The binder covers a largely helical surface toward the N-terminal end of its target, the addiction module antidote protein of Alloscardovia omnicolens. Aromatic and aliphatic side chains lie there among charged ones. The binder is a nanobody (VHH), numbered sequentially along its chain.

Target sequence: MTNEKVKLIDWNPVDYLDDEETIASYLNEAAQRENPQILLSALGDVARAYGMGKVAKSAHVNRESLYKSLSENGHPSYETVKNVLKALGFTIHIKQIETK

Starting nanobody: QVQLVESGGGLVQPGGSLRLSCAASGFTSDLYVLYWVRQAPGKGPEWLSHMNLPNGKTKYTDSVKGRFTISRDNAKNTLYLQMNSLKPDDTAVYYCVAIEILGSDEPYWGQGTQVTVSS

Computed backbone of the complex, before any changes:
Amino acid sequence: MTNEKVKLIDWNPVDYLDDEETIASYLNEAAQRENPQILLSALGDVARAYGMGKVAKSAHVNRESLYKSLSENGHPSYETVKNVLKALGFTIHIKQIETK
Amino acid sequence: QVQLVESGGGLVQPGGSLRLSCAASGFTSDLYVLYWVRQAPGKGPEWLSHMNLPNGKTKYTDSVKGRFTISRDNAKNTLYLQMNSLKPDDTAVYYCVAIEILGSDEPYWGQGTQVTVSS
């Protein structure tokens, strides 16, 4: 049957998020997905690659609160998301949706 | 939709070499991990190697490290597995597998190609 997918899921994207271009592509793709929780999970992956304690300190949030906020079920404020992005070296750029 | 088609399998003597190909199509982004997996008769699937497409990084299981090389031709959208110093224990059906890094984690499997290492 399909038991094989458990063995193939033993990859960890944190191991590959080690250059700025890859991280930017990862976050931008996650931000475009219909499920907004995908960006939160992606931010969590990047924050773990940088070091969750360092990111929490730079973003002025409690480390345990950050783990929860950047989970699939998290509901962080915009301020938290903005501060986490800034701590990771990113900012938000608004682009107009192309209508044709 | 993602489609994967393996080729290049065959019969080879111990110590020989083969290069497997995986023609891939239908990717919606570059956020995929591509795997080579094999299944020998009577055994479960064994992960051999993978490539993280966004940055090209690779990993290998210990049993093939130094003998097998995973690579990709972006122009042809083709993944390769160069297999050198083949042993009878390498006899298996070899599969190309893709997992999207974001989303459901449901794997896409190719049909497999048979590799037989025998005198």

All structures and outcomes here are computed predictions about the interface, and none is measured. Each design makes one or two changes to the parent sequence, the best nanobody so far, and is compared with it.

## Design 1: N55F

Binder N55, in CDR2, lies at the fringe of target Y16, D18, D19 and T22. With N55F, predicted binding is weaker. The variant cannot be placed reliably, so its contacts are unknown. A large hydrophobic ring probably suits this acidic edge less well than a small amide does.

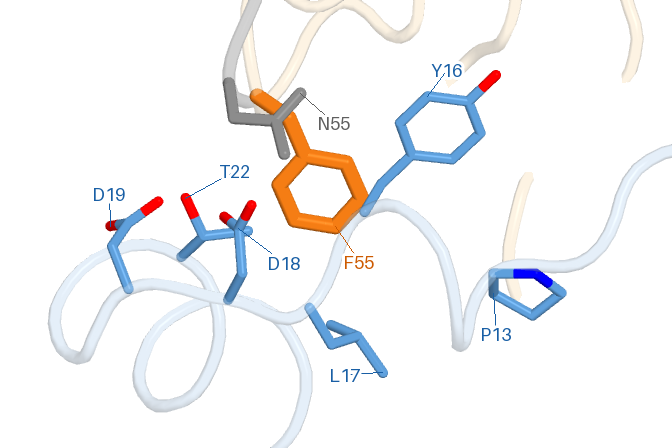
N55F, laid onto the parent's pose near target Y16, D18, D19 and T22, with the old side chain gray, the new one orange and target residues blue. These views use one predicted model apiece and draw its polar contacts as dashes; the text follows the consensus of the predictions, so the two can differ.

## Design 2: I101M and L102S

In CDR3, binder I101 rests against target Y26, while L102 reaches target Y26, E29, A30, R33 and I38. The pair I101M and L102S is predicted to be damaging, and its binding geometry is uncertain. Serine would give up most of leucine's nonpolar surface, but this design cannot separate the two changes.

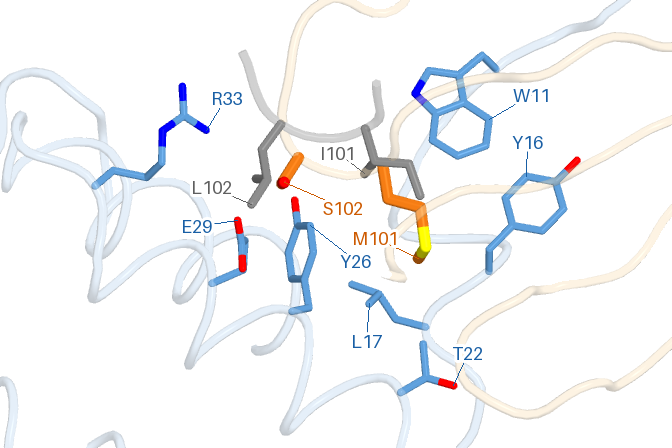
I101M and L102S, with target W11, Y16, Y26, E29 and R33.

## Design 3: E100Q

Binder E100, in CDR3, forms a salt bridge with target R33. E100Q gives a poorer predicted binder, with no dependable pose. Glutamine keeps roughly the shape of glutamate and drops its charge, so the attraction to arginine probably matters.

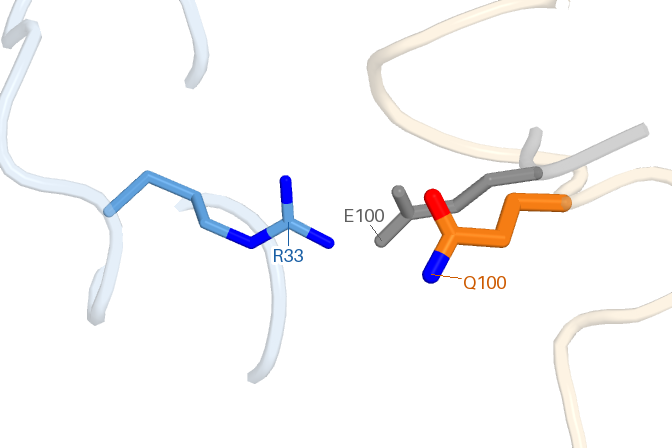
E100Q beside target R33.

## Design 4: L102T

L102T alters only the binder leucine that lies among target Y26, E29, A30, R33 and I38. The variant is expected to be a weaker binder. Its placement is unresolved, but threonine is shorter and more polar and may leave this site underfilled.

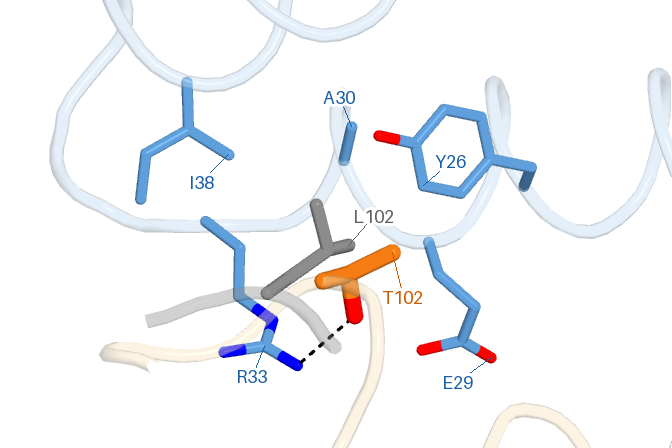
L102T, with target Y26, E29, A30, R33 and I38.

## Design 5: L31I

Binder L31, in CDR1, lies against target Y26 and E29. L31I is predicted to be tolerated, with about the same result as the parent sequence, and is not carried forward. Although the pose is uncertain, keeping a hydrophobic side chain of the same size may be enough here.

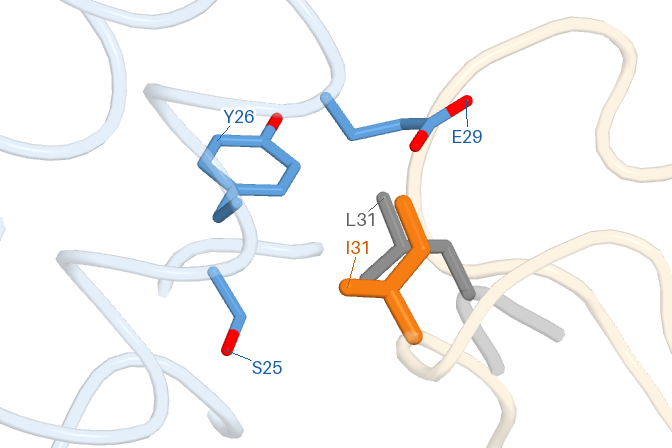
L31I near target S25, Y26 and E29.

## Design 6: L102R

L102R puts a long, positively charged side chain in place of the binder leucine that contacts target Y26, E29, A30, R33 and I38. Predicted binding weakens, and no clear pose emerges. Arginine could be costly to bury here and might repel target R33.

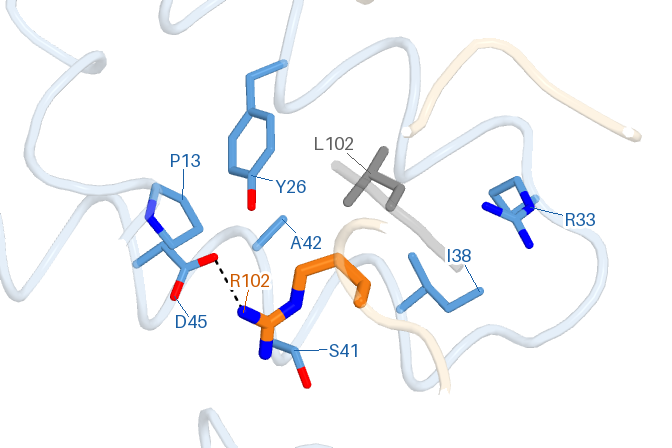
L102R, with target Y26, R33, I38, A42 and D45.

## Design 7: Y35R and K57L

Binder Y35, in CDR1, touches target W11 and hydrogen bonds to it. Binder K57, in CDR2, lies against target D18 and forms a salt bridge with it. Together, Y35R and K57L make a poorer predicted binder whose contacts cannot be trusted. Losing either the aromatic ring or the charge pair could be responsible.

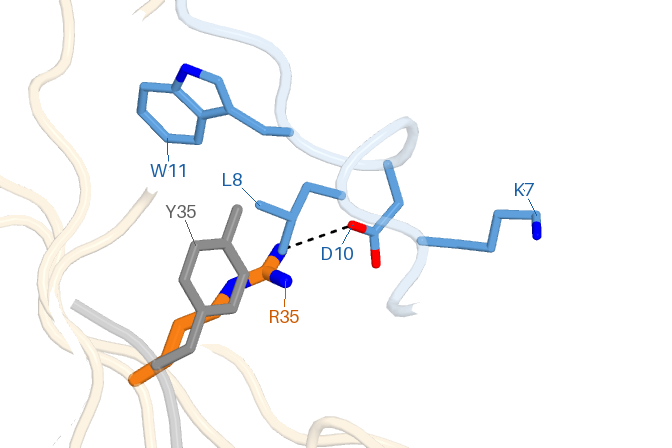
Y35R near target K7, L8, D10 and W11.

## Design 8: Y35D and L102R

Y35D replaces the binder tyrosine beside target W11, and L102R again replaces the leucine between target Y26 and I38. The combination is predicted to be damaging and leaves the pose in doubt. Both changes bring charge to largely nonpolar contacts. Since L102R is unfavorable alone, we learn little about Y35D.

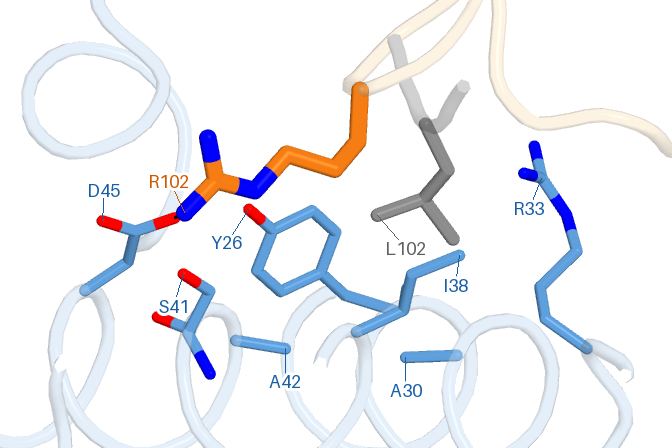
L102R, with target Y26, A30, R33, I38 and D45.

## Design 9: D105A

Binder D105, in CDR3, sits against target W11. D105A is predicted to be advantageous and enters the parent sequence. Alanine still touches the tryptophan, although binder Y35 no longer rests against it. A small, neutral side chain probably fits beside the indole ring more easily than a carboxylate, which prefers water.

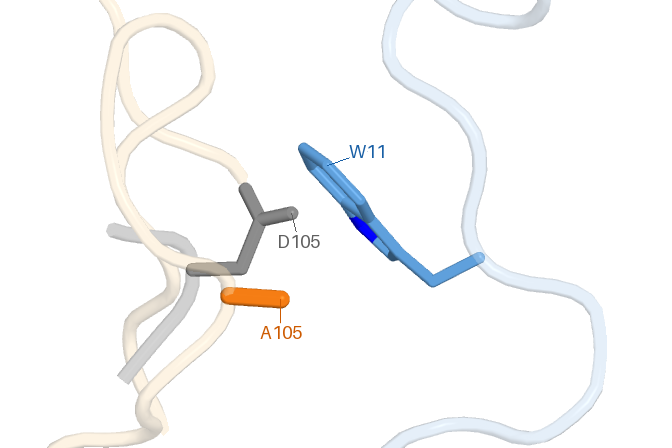
D105A beside target W11, with the old binder laid onto the new pose.

## Design 10: L31N and I101L

In the new parent sequence, binder L31 contacts target S25, Y26 and E29, and binder I101 contacts target P13 and Y26. With L31N and I101L, predicted binding is much weaker, and the complex has no reliable arrangement. Both changes affect partners of target Y26, one by adding polarity and the other by moving a branch. Either could contribute.

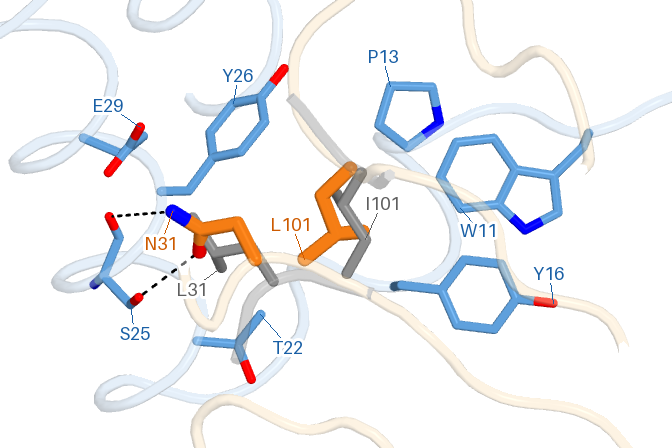
L31N and I101L, with target P13, S25, Y26 and E29.

## Design 11: D30N and I101M

Binder D30, in CDR1, has no consistent partner, while binder I101 touches target P13 and Y26. D30N with I101M gives a better predicted binder, and both changes join the parent sequence.

Binder N30 only grazes target S25, whereas M101 reaches target W11, Y16, L17 and Y26. Elsewhere, binder N55 gains a hydrogen bond to target T22, binder L102 regains contact with target I38, and binder Y35 loses contact with target L8. Flexible methionine plausibly fits well among the aromatic rings, which would also point to L102S as the problem in design 2. However, neither change is tested alone, and removing the charge at position 30 may also help.

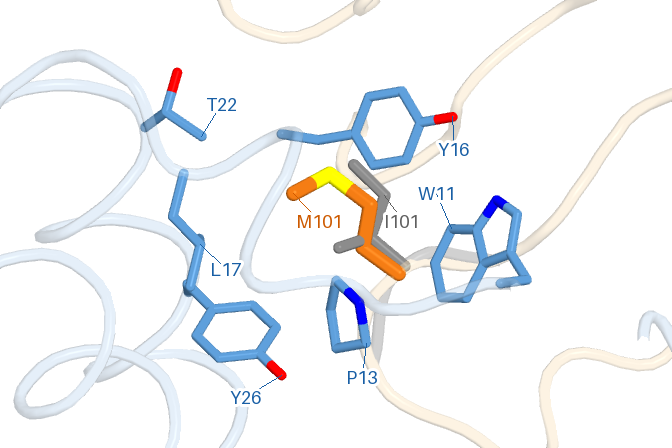
I101M among target W11, Y16, L17 and Y26.

## Design 12: L31N

L31N now comes alone, replacing the binder leucine that covers target S25, Y26 and E29. The variant is expected to be a much weaker binder and cannot be positioned with confidence. This change could therefore account for design 10 by itself. Since isoleucine is tolerated, position 31 appears to need nonpolar bulk more than an exact shape.

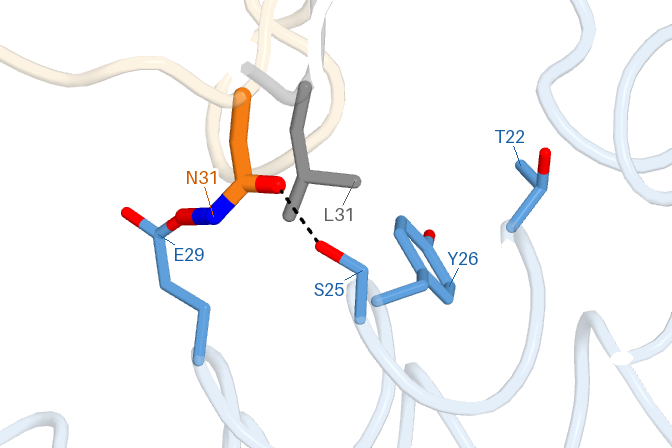
L31N near target T22, S25, Y26 and E29.

## Design 13: N55H and E100D

Binder N55 now hydrogen bonds to target D18 and T22 and touches target D19, while binder E100 pairs with target R33. N55H with E100D is predicted to be severely damaging.

Binder D100 keeps the salt bridge, but H55 retains only a contact with target T22 and loses the hydrogen bonds. New interactions, binder S29 with target E29 and a salt bridge from binder K57 to target D18, do not compensate. The lost hydrogen bonds are a plausible cause, consistent with N55F, though the shorter acid at position 100 may share the cost.

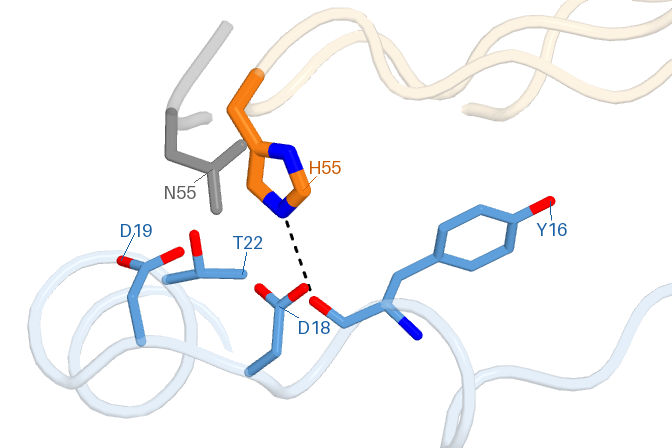
N55H, with target Y16, D18, D19 and T22.

## Design 14: N30G and P54V

Binder N30 brushes target S25, and binder P54, in CDR2, rests on target T22. N30G with P54V leaves predicted binding essentially unchanged, so the parent sequence stays.

Binder G30 has no lasting contact, and V54 meets target E21 as well as T22. Binder N52 trades its contact with target Y16 for a hydrogen bond to target T22, which binder M101 now touches too. Binder N55 loses its hydrogen bond to target D18. The gains and losses may simply balance.

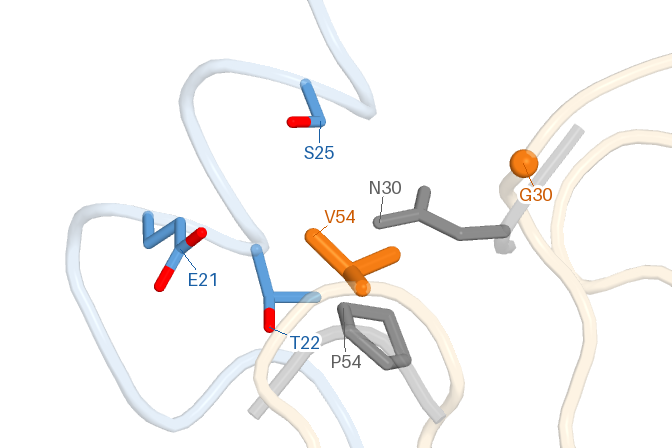
N30G and P54V, with target E21, T22 and S25.

## Design 15: L102T

L102T returns in the current parent sequence, where the binder leucine still contacts target Y26, E29, A30, R33 and I38. This time the result is a far poorer predicted binder.

Threonine touches target Y26 and E29 and hydrogen bonds to R33, but no longer reaches A30 or I38. In CDR2, binder H50 gains a hydrogen bond to target Y16 and binder K57 a salt bridge to target D18, while binder N55 loses its interactions with target D19 and T22. The new polar bonds apparently cannot replace leucine's nonpolar fit, a reading that suits the serine and arginine variants too.

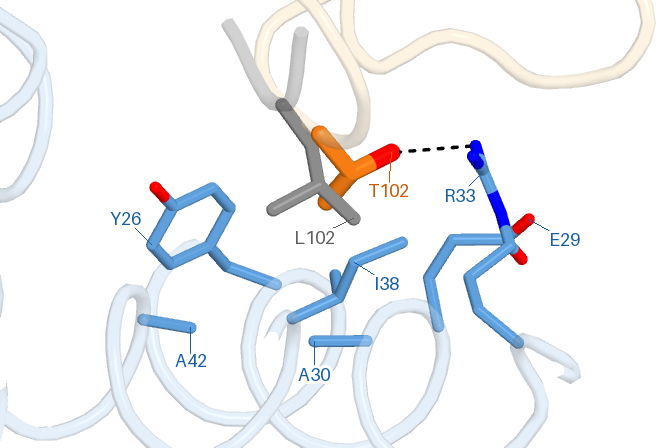
L102T, with target Y26, E29, A30, R33 and I38.

## Design 16: A105G

Binder A105 holds its methyl group against target W11. With A105G, predicted binding is stronger, and the change is kept.

Glycine makes only glancing contact with the tryptophan. In the binder's framework, V37 now meets target L8 and W109 meets target K5, while binder L102 loses contact with target I38. From aspartate to alanine to glycine, each smaller residue is favored. Extra room or backbone flexibility may let the target's N-terminal segment settle against the framework.

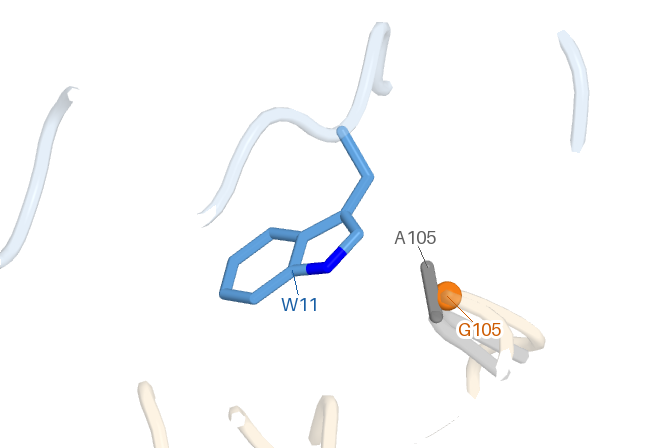
A105G beside target W11.

## What the target asks of a binder

Design 16 is the best overall, carrying D30N, I101M and D105G relative to the start. It is a far better predicted binder than the starting nanobody, although confidence in its modelled interface is moderate.

Final nanobody: QVQLVESGGGLVQPGGSLRLSCAASGFTSNLYVLYWVRQAPGKGPEWLSHMNLPNGKTKYTDSVKGRFTISRDNAKNTLYLQMNSLKPDDTAVYYCVAIEMLGSGEPYWGQGTQVTVSS

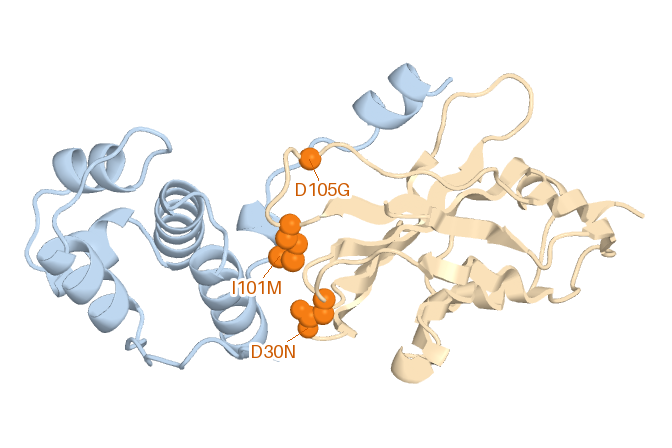
The final complex, with the target pale blue, the binder pale orange and the side chains that differ from the start as orange spheres.

The predictions favor nonpolar side chains around target W11, Y16 and Y26. Binder position 31 accepts leucine or isoleucine, and position 102 prefers leucine to every replacement tried. Methionine at 101 reaches these aromatic rings, though its benefit is seen only alongside D30N. Position 105 does best with no side chain. Binder V33, Y35, H50, N52 and I99 also line this surface, and framework residues V37, P45 and W109 cover the target's N-terminal segment, but none is changed alone.

At the polar edges, the predictions favor glutamate at binder position 100, opposite target R33, and asparagine at 55, which in the final model hydrogen bonds to target D18, D19 and T22. Binder positions 30 and 54 appear more permissive, judging from one paired change. The features to avoid are a polar residue at 31, a short polar or positively charged one at 102, a bulky ring at 55, loss of the charge at 100 and a carboxylate at 105.